Q: The target is a DUF1579 domain-containing protein from Pseudoalteromonas, and the binder is a nanobody.

Target sequence: MSAAELYPGAPAAASDYAFLIGNWQCRYEQLDPQGKTLFSAPCRWQAQYAFDHKMVVDDFSLLDAQGKVTYAGRTLRTFSLQDKRWHQVFLPVQMSATLNPFTGHRDKEGVHLKVEQRLPNGELQPARFRFNQISDNGFVWESSKQLEDGDKWYVDMRITAERGGE

Starting nanobody: QVQLVESGGGLVQPGGRLRLSCAASGFTGKILSMQWYRQSPGTERELVAAIVIEDGTTDYGDSVKGRFTISRDNAKTTVYLEMNSLKPEDTATYYCSARQGLDHYWGRGTQVTVSS

Structure prediction before any mutation:
């Protein structure tokens, strides 16, 4: 859907997550700094609009080899005209008293999100998330962390998704 | 609060041994995997050892294979790194990490120094 089809007066950016709407089968991977896969599992991702297309709500479930859900959570996403950024929070079902809202934008390379994760010692750990390789039937989501103080980043998680399932 | 606390680092002579512990607390769901990483100044953080918590499957970095052993306690909340035949090149800050779905946690690290 284009932004104009979502709601009256929608900014162009309101359709930035239109690609995500629907049902996805996926593969979740944990990676080390050298790109070695440490753990991999099937997953499911489902996204929909809420509140007259003004909010994106998406559910993520990680599965074991028997298809049992081992991890799940929901992301709530809204676009702010005040700062012209998307704001989201991920709410896991099974754990974590610490919630870390994250922000970002979409361009032709993908959706770029960032957060300062709060560590137990009170220090903030920068993280980046990206949706990239976006097509009608696929996308890749990646999480990246810094290796040291400075500009070097590595992908620590990757999800490869394709449309399908329920 | 979710926490990972490393302990057991210190100064040891070449050929020595050391045992690191990482205690996980505050997690309300399953931890999928835990890892030990290390980093020396001016180098990239590298995998030392990994364990899949539920079934105990392990993996090791090439430089430590046969010398280091990762294990977990019966409660599956603490992992250990047994380090044998230590070398000066094992000198690093050792970090524990835990992965729980889309959440990735790091400890603050513990220093291991191998020097005569």
């Amino acid at each position: 859907m284009s932004a104009a089809e979502l709601y009256p007066g929608a900014p162009a950016a309101a359709s930035d997550y239109a690609f995500l709407i629907g049902n996805w089968q996926c593969r979740y991977e944990q990676l080390d700094p050298q790109g070695k896969t440490l753990f991999s599992a099937p997953c499911r991702w489902q996204a929909q609009y809420a509140f007259d297309h003004k909010m994106v709500v998406d559910d993520f479930s990680l599965l074991d080899a028997q298809g049992k859900v081992t991890y799940a959570g929901r992301t709530l996403r809204t676009f702010s005209l005040q700062d012209k950024r998307w704001h989201q929070v991920f709410l896991p079902v099974q754990m974590s008293a610490t919630l870390n809202p994250f922000t970002g934008h979409r361009d032709k390379e993908g959706v770029h999100l960032k957060v300062e994760q709060r560590l137990p010692n009170g220090e903030l750990q920068p993280a980046r998330f990206r949706f990239n390789q976006i097509s009608d039937n696929g996308f890749v989501w990646e999480s990246s962390k810094q290796l040291e103080d400075g500009d070097k980043w590595y992908v620590d998680m990757r999800i490869t998704a394709e449309r399908g399932g329920e | 609060q979710v926490q990972l606390v490393e302990s057991g680092g210190g100064l040891v002579q070449p050929g020595g041994r050391l045992r690191l512990s990482c205690a996980a607390s505050g997690f309300t769901g399953k931890i999928l995997s835990m890892q030990w990483y290390r980093q020396s100044p001016g180098t990239e953080r590298e995998l030392v050892a990994a364990i899949v918590i539920e079934d105990g499957t392990t993996d090791y970095g090439d430089s430590v294979k046969g010398r280091f052993t990762i294990s977990r306690d019966n409660a599956k909340t603490t992992v250990y790194l047994e380090m044998n035949s230590l070398k000066p090149e094992d000198t690093a800050t050792y970090y524990c990490s835990a992965r729980q779905g889309l959440d990735h946690y790091w400890g603050r690290g513990t220093q291991v120094t191998v020097s005569s």

How does the starting design sit on the target?

A: The structures and binding effects here are all inferred by computation, not observed. Numbering is sequential along each chain and follows no antibody scheme.

In CDR3, the binder's Leu102 rests among the target's Tyr28, Phe60, Tyr71, Phe90 and Trp141, while Arg99 and His104 reach target Asp156. In CDR1 and CDR2, Leu32 and Val52 lie against target Phe39, and Ser33 hydrogen-bonds to target Gln30. The framework joins in too, with Tyr37 against the target's Asp32 and Pro33.

Q: What does D59V do in the first round?

A: The binder's Asp59, in CDR2, forms a salt bridge with target Lys36. With valine there, predicted binding is about the same, so the starting design remains the current lead. Valine only grazes the target's Lys36 and Leu38. Elsewhere, two hydrogen bonds disappear and binder Arg45 gains a salt bridge to target Glu148. The original charge pair may be worth little, as is common when water competes for the charges.

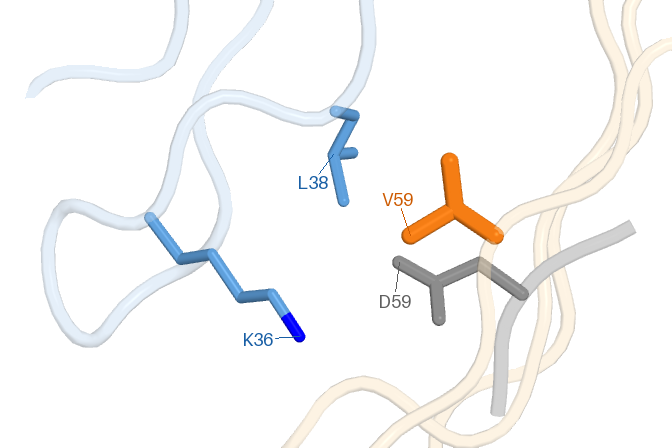
D59V beside target Lys36 and Leu38, with the old side chain in gray, the new one in orange and target residues in blue. Each close-up shows one of several predicted models, with close polar atoms joined by dashes; the text counts only contacts that most of the models share.

Q: What about L32Y, in CDR1?

A: The binder's Leu32 leans on target Phe39. The mutation is predicted to weaken binding and is dropped. Tyrosine still meets Phe39, but the binder's Thr28, Asp103 and His104 each lose a hydrogen bond to the target. In this setting, the larger ring may nudge the loops out of position without adding anything in return.

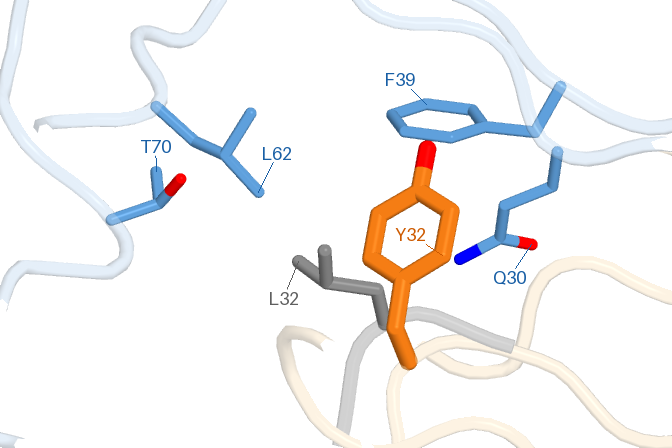
L32Y with target Gln30, Phe39, Leu62 and Thr70.

Q: How does Q100I fare?

A: Gln100, in the binder's CDR3, lies against target Tyr71. The variant comes out level in the prediction and is not kept. Isoleucine finds no lasting contact, while neighboring Arg99 changes partners, gaining a salt bridge to target Asp156 and a hydrogen bond to target Tyr28. Some other contacts lapse, so gains and losses may roughly cancel.

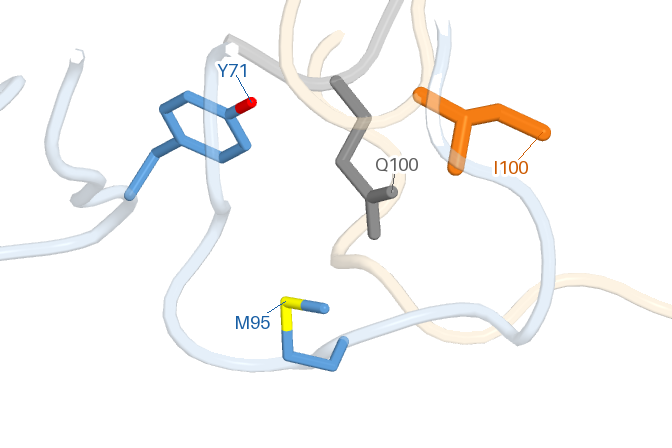
Q100I with target Tyr71 and Met95.

Q: And S33R?

A: The binder's small Ser33 hydrogen-bonds to target Gln30. Arginine is predicted to diminish binding sharply, so serine stays. The variant cannot be placed reliably on the target, which leaves no new contacts to interpret. One possibility is that a long, charged side chain cannot be accommodated where a compact hydroxyl fits.

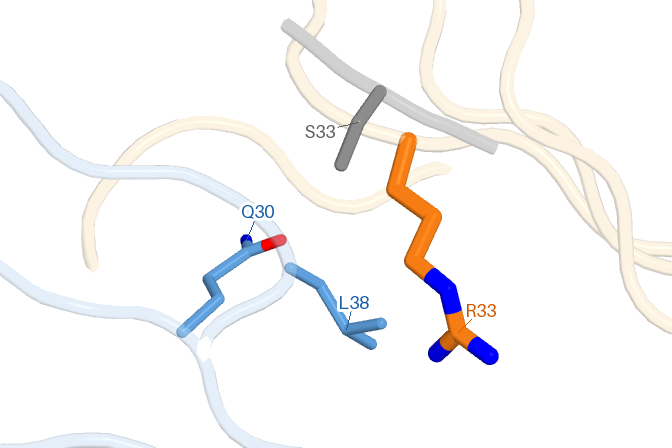
S33R with target Gln30 and Leu38.

Q: What happens with V52L?

A: Val52, in the binder's CDR2, touches target Phe39. Leucine leaves predicted binding essentially unchanged, and the current lead stands. It touches the same ring, and binder Trp106 picks up a contact with target Leu147. Either aliphatic side chain seems able to cover this part of Phe39, with no evident reward for the extra carbon.

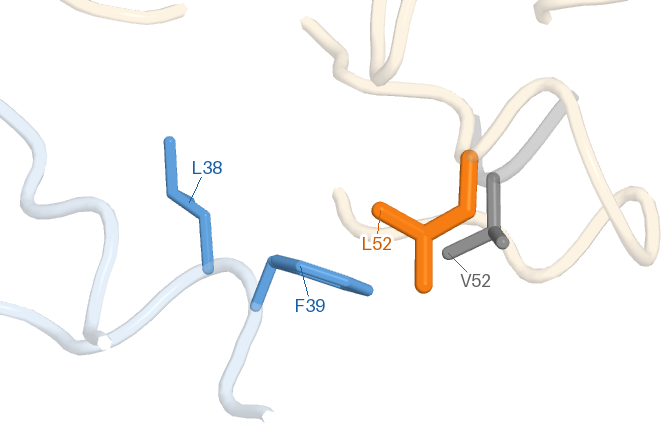
V52L with target Leu38 and Phe39.

Q: G29R puts a side chain where there was none. What follows?

A: Gly29, in the binder's CDR1, just brushes target Gln94. The mutation is computed to be about neutral and is not carried forward. Arginine reaches the target's Tyr71, Pro92 and Gln94 and hydrogen-bonds to the Gln94 backbone, while binder Thr28 loses its own bond to that backbone. That trade, along with the cost of immobilizing a flexible side chain, may explain why more contact brings no advantage.

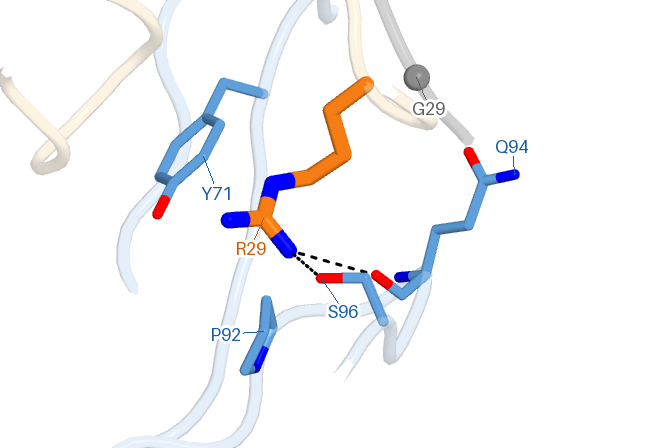
G29R with target Tyr71, Pro92, Gln94 and Ser96.

Q: What does the charge reversal D103K do?

A: The binder's Asp103, in CDR3, hydrogen-bonds to target Tyr71. Lysine scores far below the current lead and is discarded. No dependable bound arrangement emerges, so the cause is uncertain. Lysine cannot accept a hydrogen bond as aspartate does, and its length and opposite charge might also disturb the loop.

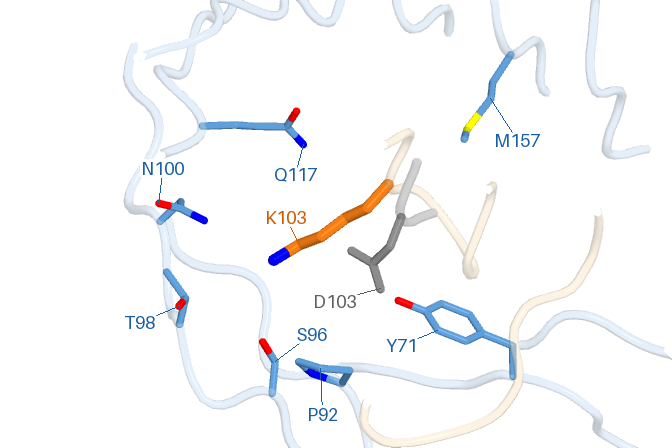
D103K with nearby target residues including Tyr71, Pro92 and Met157.

Q: How about L102F, next door?

A: The binder's Leu102 sits among the target's Tyr28, Phe60, Tyr71, Phe90 and Trp141, with its backbone hydrogen-bonded to Tyr71. Phenylalanine is predicted to boost binding greatly, and this variant becomes the current lead. The ring contacts Phe60, Tyr71, Phe90 and Trp141 and extends to the target's Met157 and Ile159. It probably fills this aromatic, water-avoiding pocket more completely than leucine. Nearby, binder Arg99 gains a salt bridge to target Asp156, while binder His104 loses its hydrogen bond to that residue.

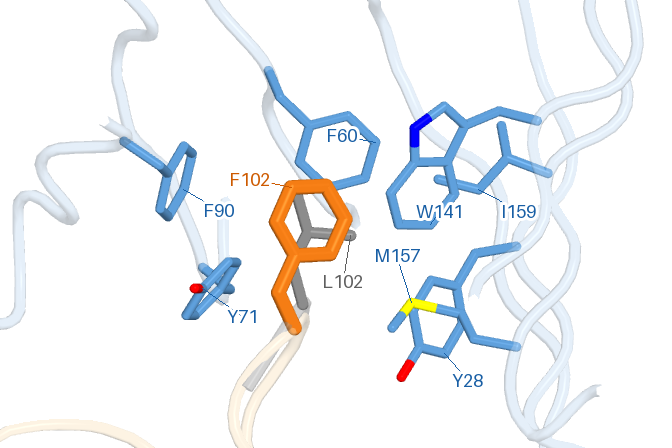
L102F with target Tyr28, Phe60, Tyr71, Phe90, Trp141, Met157 and Ile159.

Q: With Phe102 in place, what does S33D do?

A: Binder Ser33 still holds its hydrogen bond to target Gln30. Aspartate is computed to be strongly unfavorable and is not adopted. It loses that bond and makes only glancing contact with the target's Gln30 and Leu38. Since arginine also fares badly, the site seems to prefer a small, neutral group to a charge of either sign.

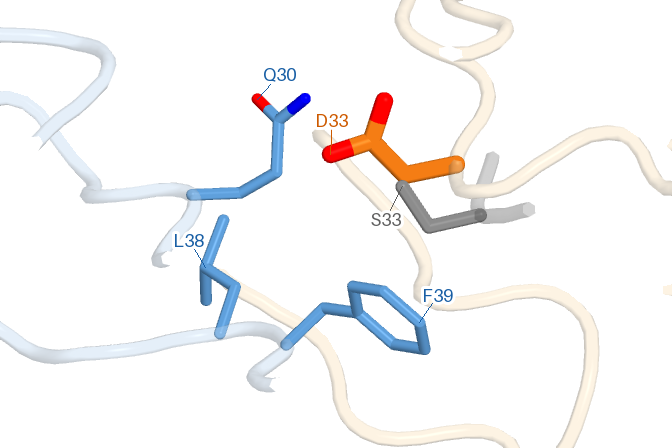
S33D with target Gln30, Leu38 and Phe39.

Q: What about a larger ring, with F102W?

A: The binder's Phe102 occupies the pocket that runs from target Phe60 to Met157 and Ile159. Tryptophan comes out behind in the prediction, so phenylalanine is retained. The new ring keeps the same partners and adds target Trp45, so the pocket contacts alone do not explain the result. Its bulk may strain the fit or shift the binder, whose Ala50 loses touch with target Leu38.

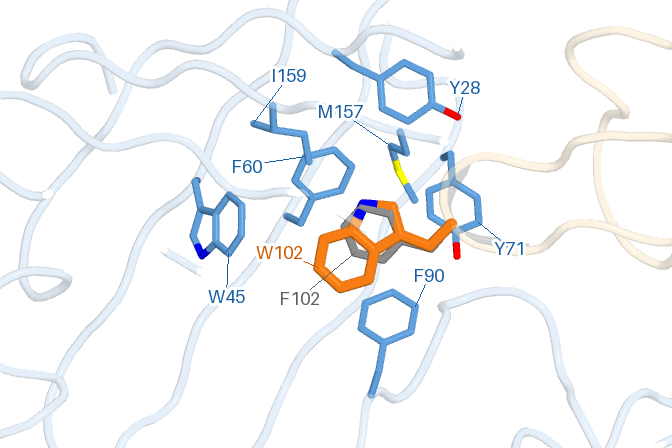
F102W with target Tyr28, Trp45, Phe60, Tyr71, Phe90, Met157 and Ile159.

Q: How does the round with R99F go?

A: Arg99, in the binder's CDR3, lies along target Gln30 and forms a salt bridge with target Asp156. Phenylalanine is predicted to strengthen binding, making R99F/L102F the current lead. The ring rests against the target's Gln30, Asp156 and Met157, and binder His104 regains its hydrogen bond to Asp156. A flat, rigid side chain may cover these strand residues better, while histidine supplies the polar partner that the acid needs.

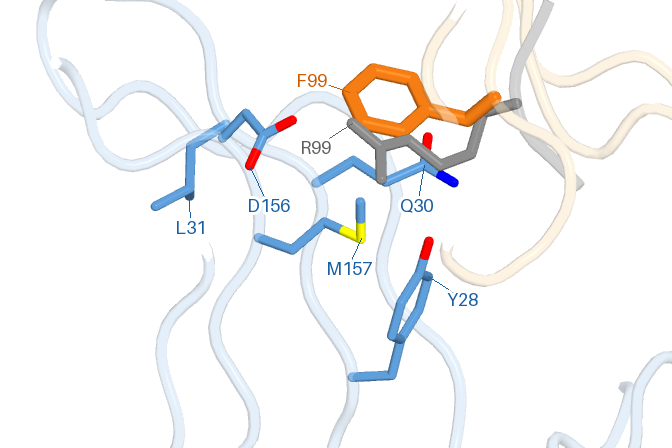
R99F with target Tyr28, Gln30, Leu31, Asp156 and Met157.

Q: And F99E at the same position?

A: Binder Phe99 covers the target's Gln30, Asp156 and Met157. Glutamate scores far below it, and the ring stays. Although glutamate hydrogen-bonds to Gln30, it gives up Met157 and brings a negative charge close to Asp156. Binder His104 also loses contacts. Repulsion and reduced nonpolar contact probably outweigh the new bond.

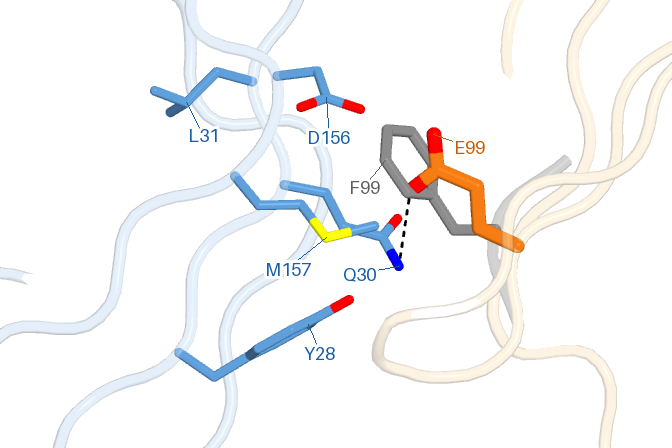
F99E with target Tyr28, Gln30, Leu31, Asp156 and Met157.

Q: What does L32Y do on the R99F/L102F background?

A: Here the binder's Leu32 touches both Phe39 and Leu62 of the target. Tyrosine makes no appreciable difference to predicted binding and is not kept. It retains both partners, reaches target Tyr71 and hydrogen-bonds to target Thr70, perhaps just repaying the cost of fitting its bulk. The same mutation is unfavorable in the starting design, so its effect appears to depend on the rest of the interface.

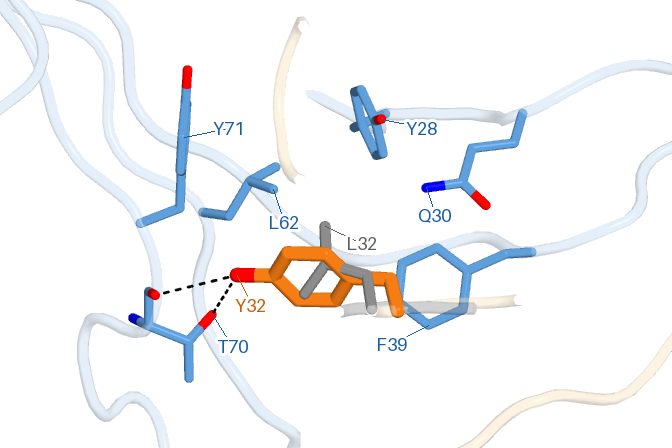
L32Y with target Tyr28, Gln30, Phe39, Leu62, Thr70 and Tyr71.

Q: What comes of T28N?

A: Thr28, in the binder's CDR1, rests on target Met95 and hydrogen-bonds to its backbone. Asparagine scores about even with the current lead, which stays as it is. The new side chain only skims the target's Gln94 and Met95, suggesting that threonine's hold on this stretch contributes little.

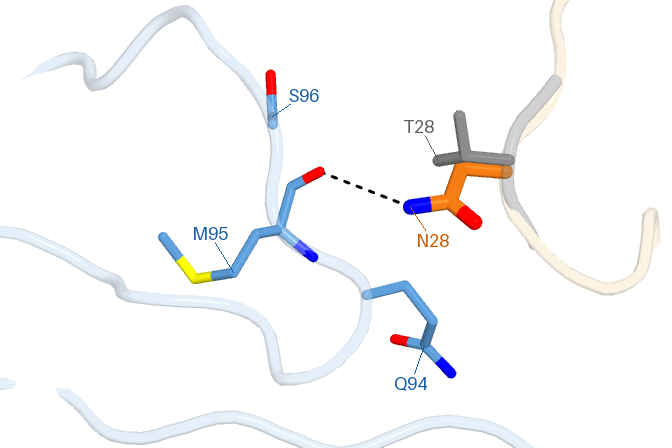
T28N with target Gln94, Met95 and Ser96.

Q: And D59P?

A: The binder's Asp59 pairs with target Lys36. Proline is predicted to diminish binding and is set aside. It scarcely reaches target Leu38, and binder Leu32 comes away from target Phe39, although binder Trp106 gains a contact with target Tyr154. Valine loses the salt bridge without penalty in the starting design, so the likelier cause is proline's constrained backbone and missing amide hydrogen.

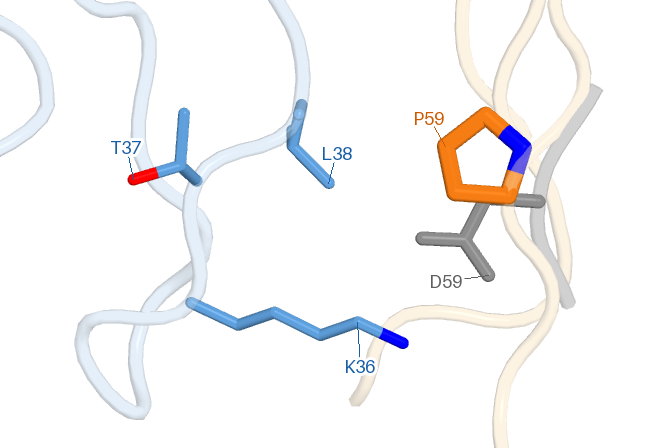
D59P with target Lys36, Thr37 and Leu38.

Q: What does L32N do?

A: Binder Leu32 makes nonpolar contacts with the target's Phe39 and Leu62. Asparagine comes out ahead in the prediction and joins the current lead. It lets go of Leu62 but stays against Phe39, and it both touches and hydrogen-bonds to target Gln30. A compact amide seems to suit this partly polar surface, adding a bond that leucine cannot make without the bulk of tyrosine.

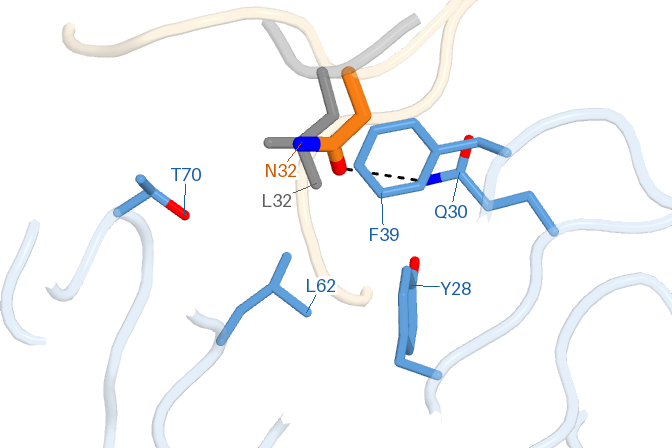
L32N with target Tyr28, Gln30, Phe39, Leu62 and Thr70.

Q: Which design is best overall?

A: The nanobody carrying L32N/R99F/L102F scores far above the starting design, and its interface is predicted with confidence.

Its sequence is: QVQLVESGGGLVQPGGRLRLSCAASGFTGKINSMQWYRQSPGTERELVAAIVIEDGTTDYGDSVKGRFTISRDNAKTTVYLEMNSLKPEDTATYYCSAFQGFDHYWGRGTQVTVSS

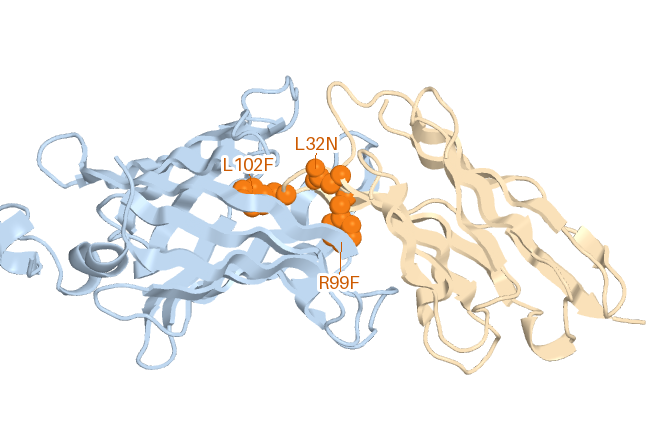
The whole final complex, with the target in pale blue, the binder in pale orange and the side chains changed by L32N/R99F/L102F as orange spheres.

Q: What does this target want from a binder?

A: The predictions favor two phenylalanines in CDR3. Binder Phe102 fills the target pocket lined by Tyr28, Phe60, Tyr71, Phe90, Trp141 and Ile159, apparently a better size than leucine or tryptophan. Binder Phe99 covers the target's Gln30, Asp156 and Met157, with binder His104 hydrogen-bonding to the acid. In CDR1, they favor small, neutral, polar side chains, with Asn32 and Ser33 both bonding to target Gln30.

On the binder, they argue against arginine or aspartate at 33, glutamate at 99 beside target Asp156, lysine in place of Asp103, and proline at 59. Positions 28, 29, 52 and 100 each tolerate the one replacement tried, without gain. Across these rounds, matching a side chain's size and polarity to its site appears to matter more for predicted binding than simply adding contacts.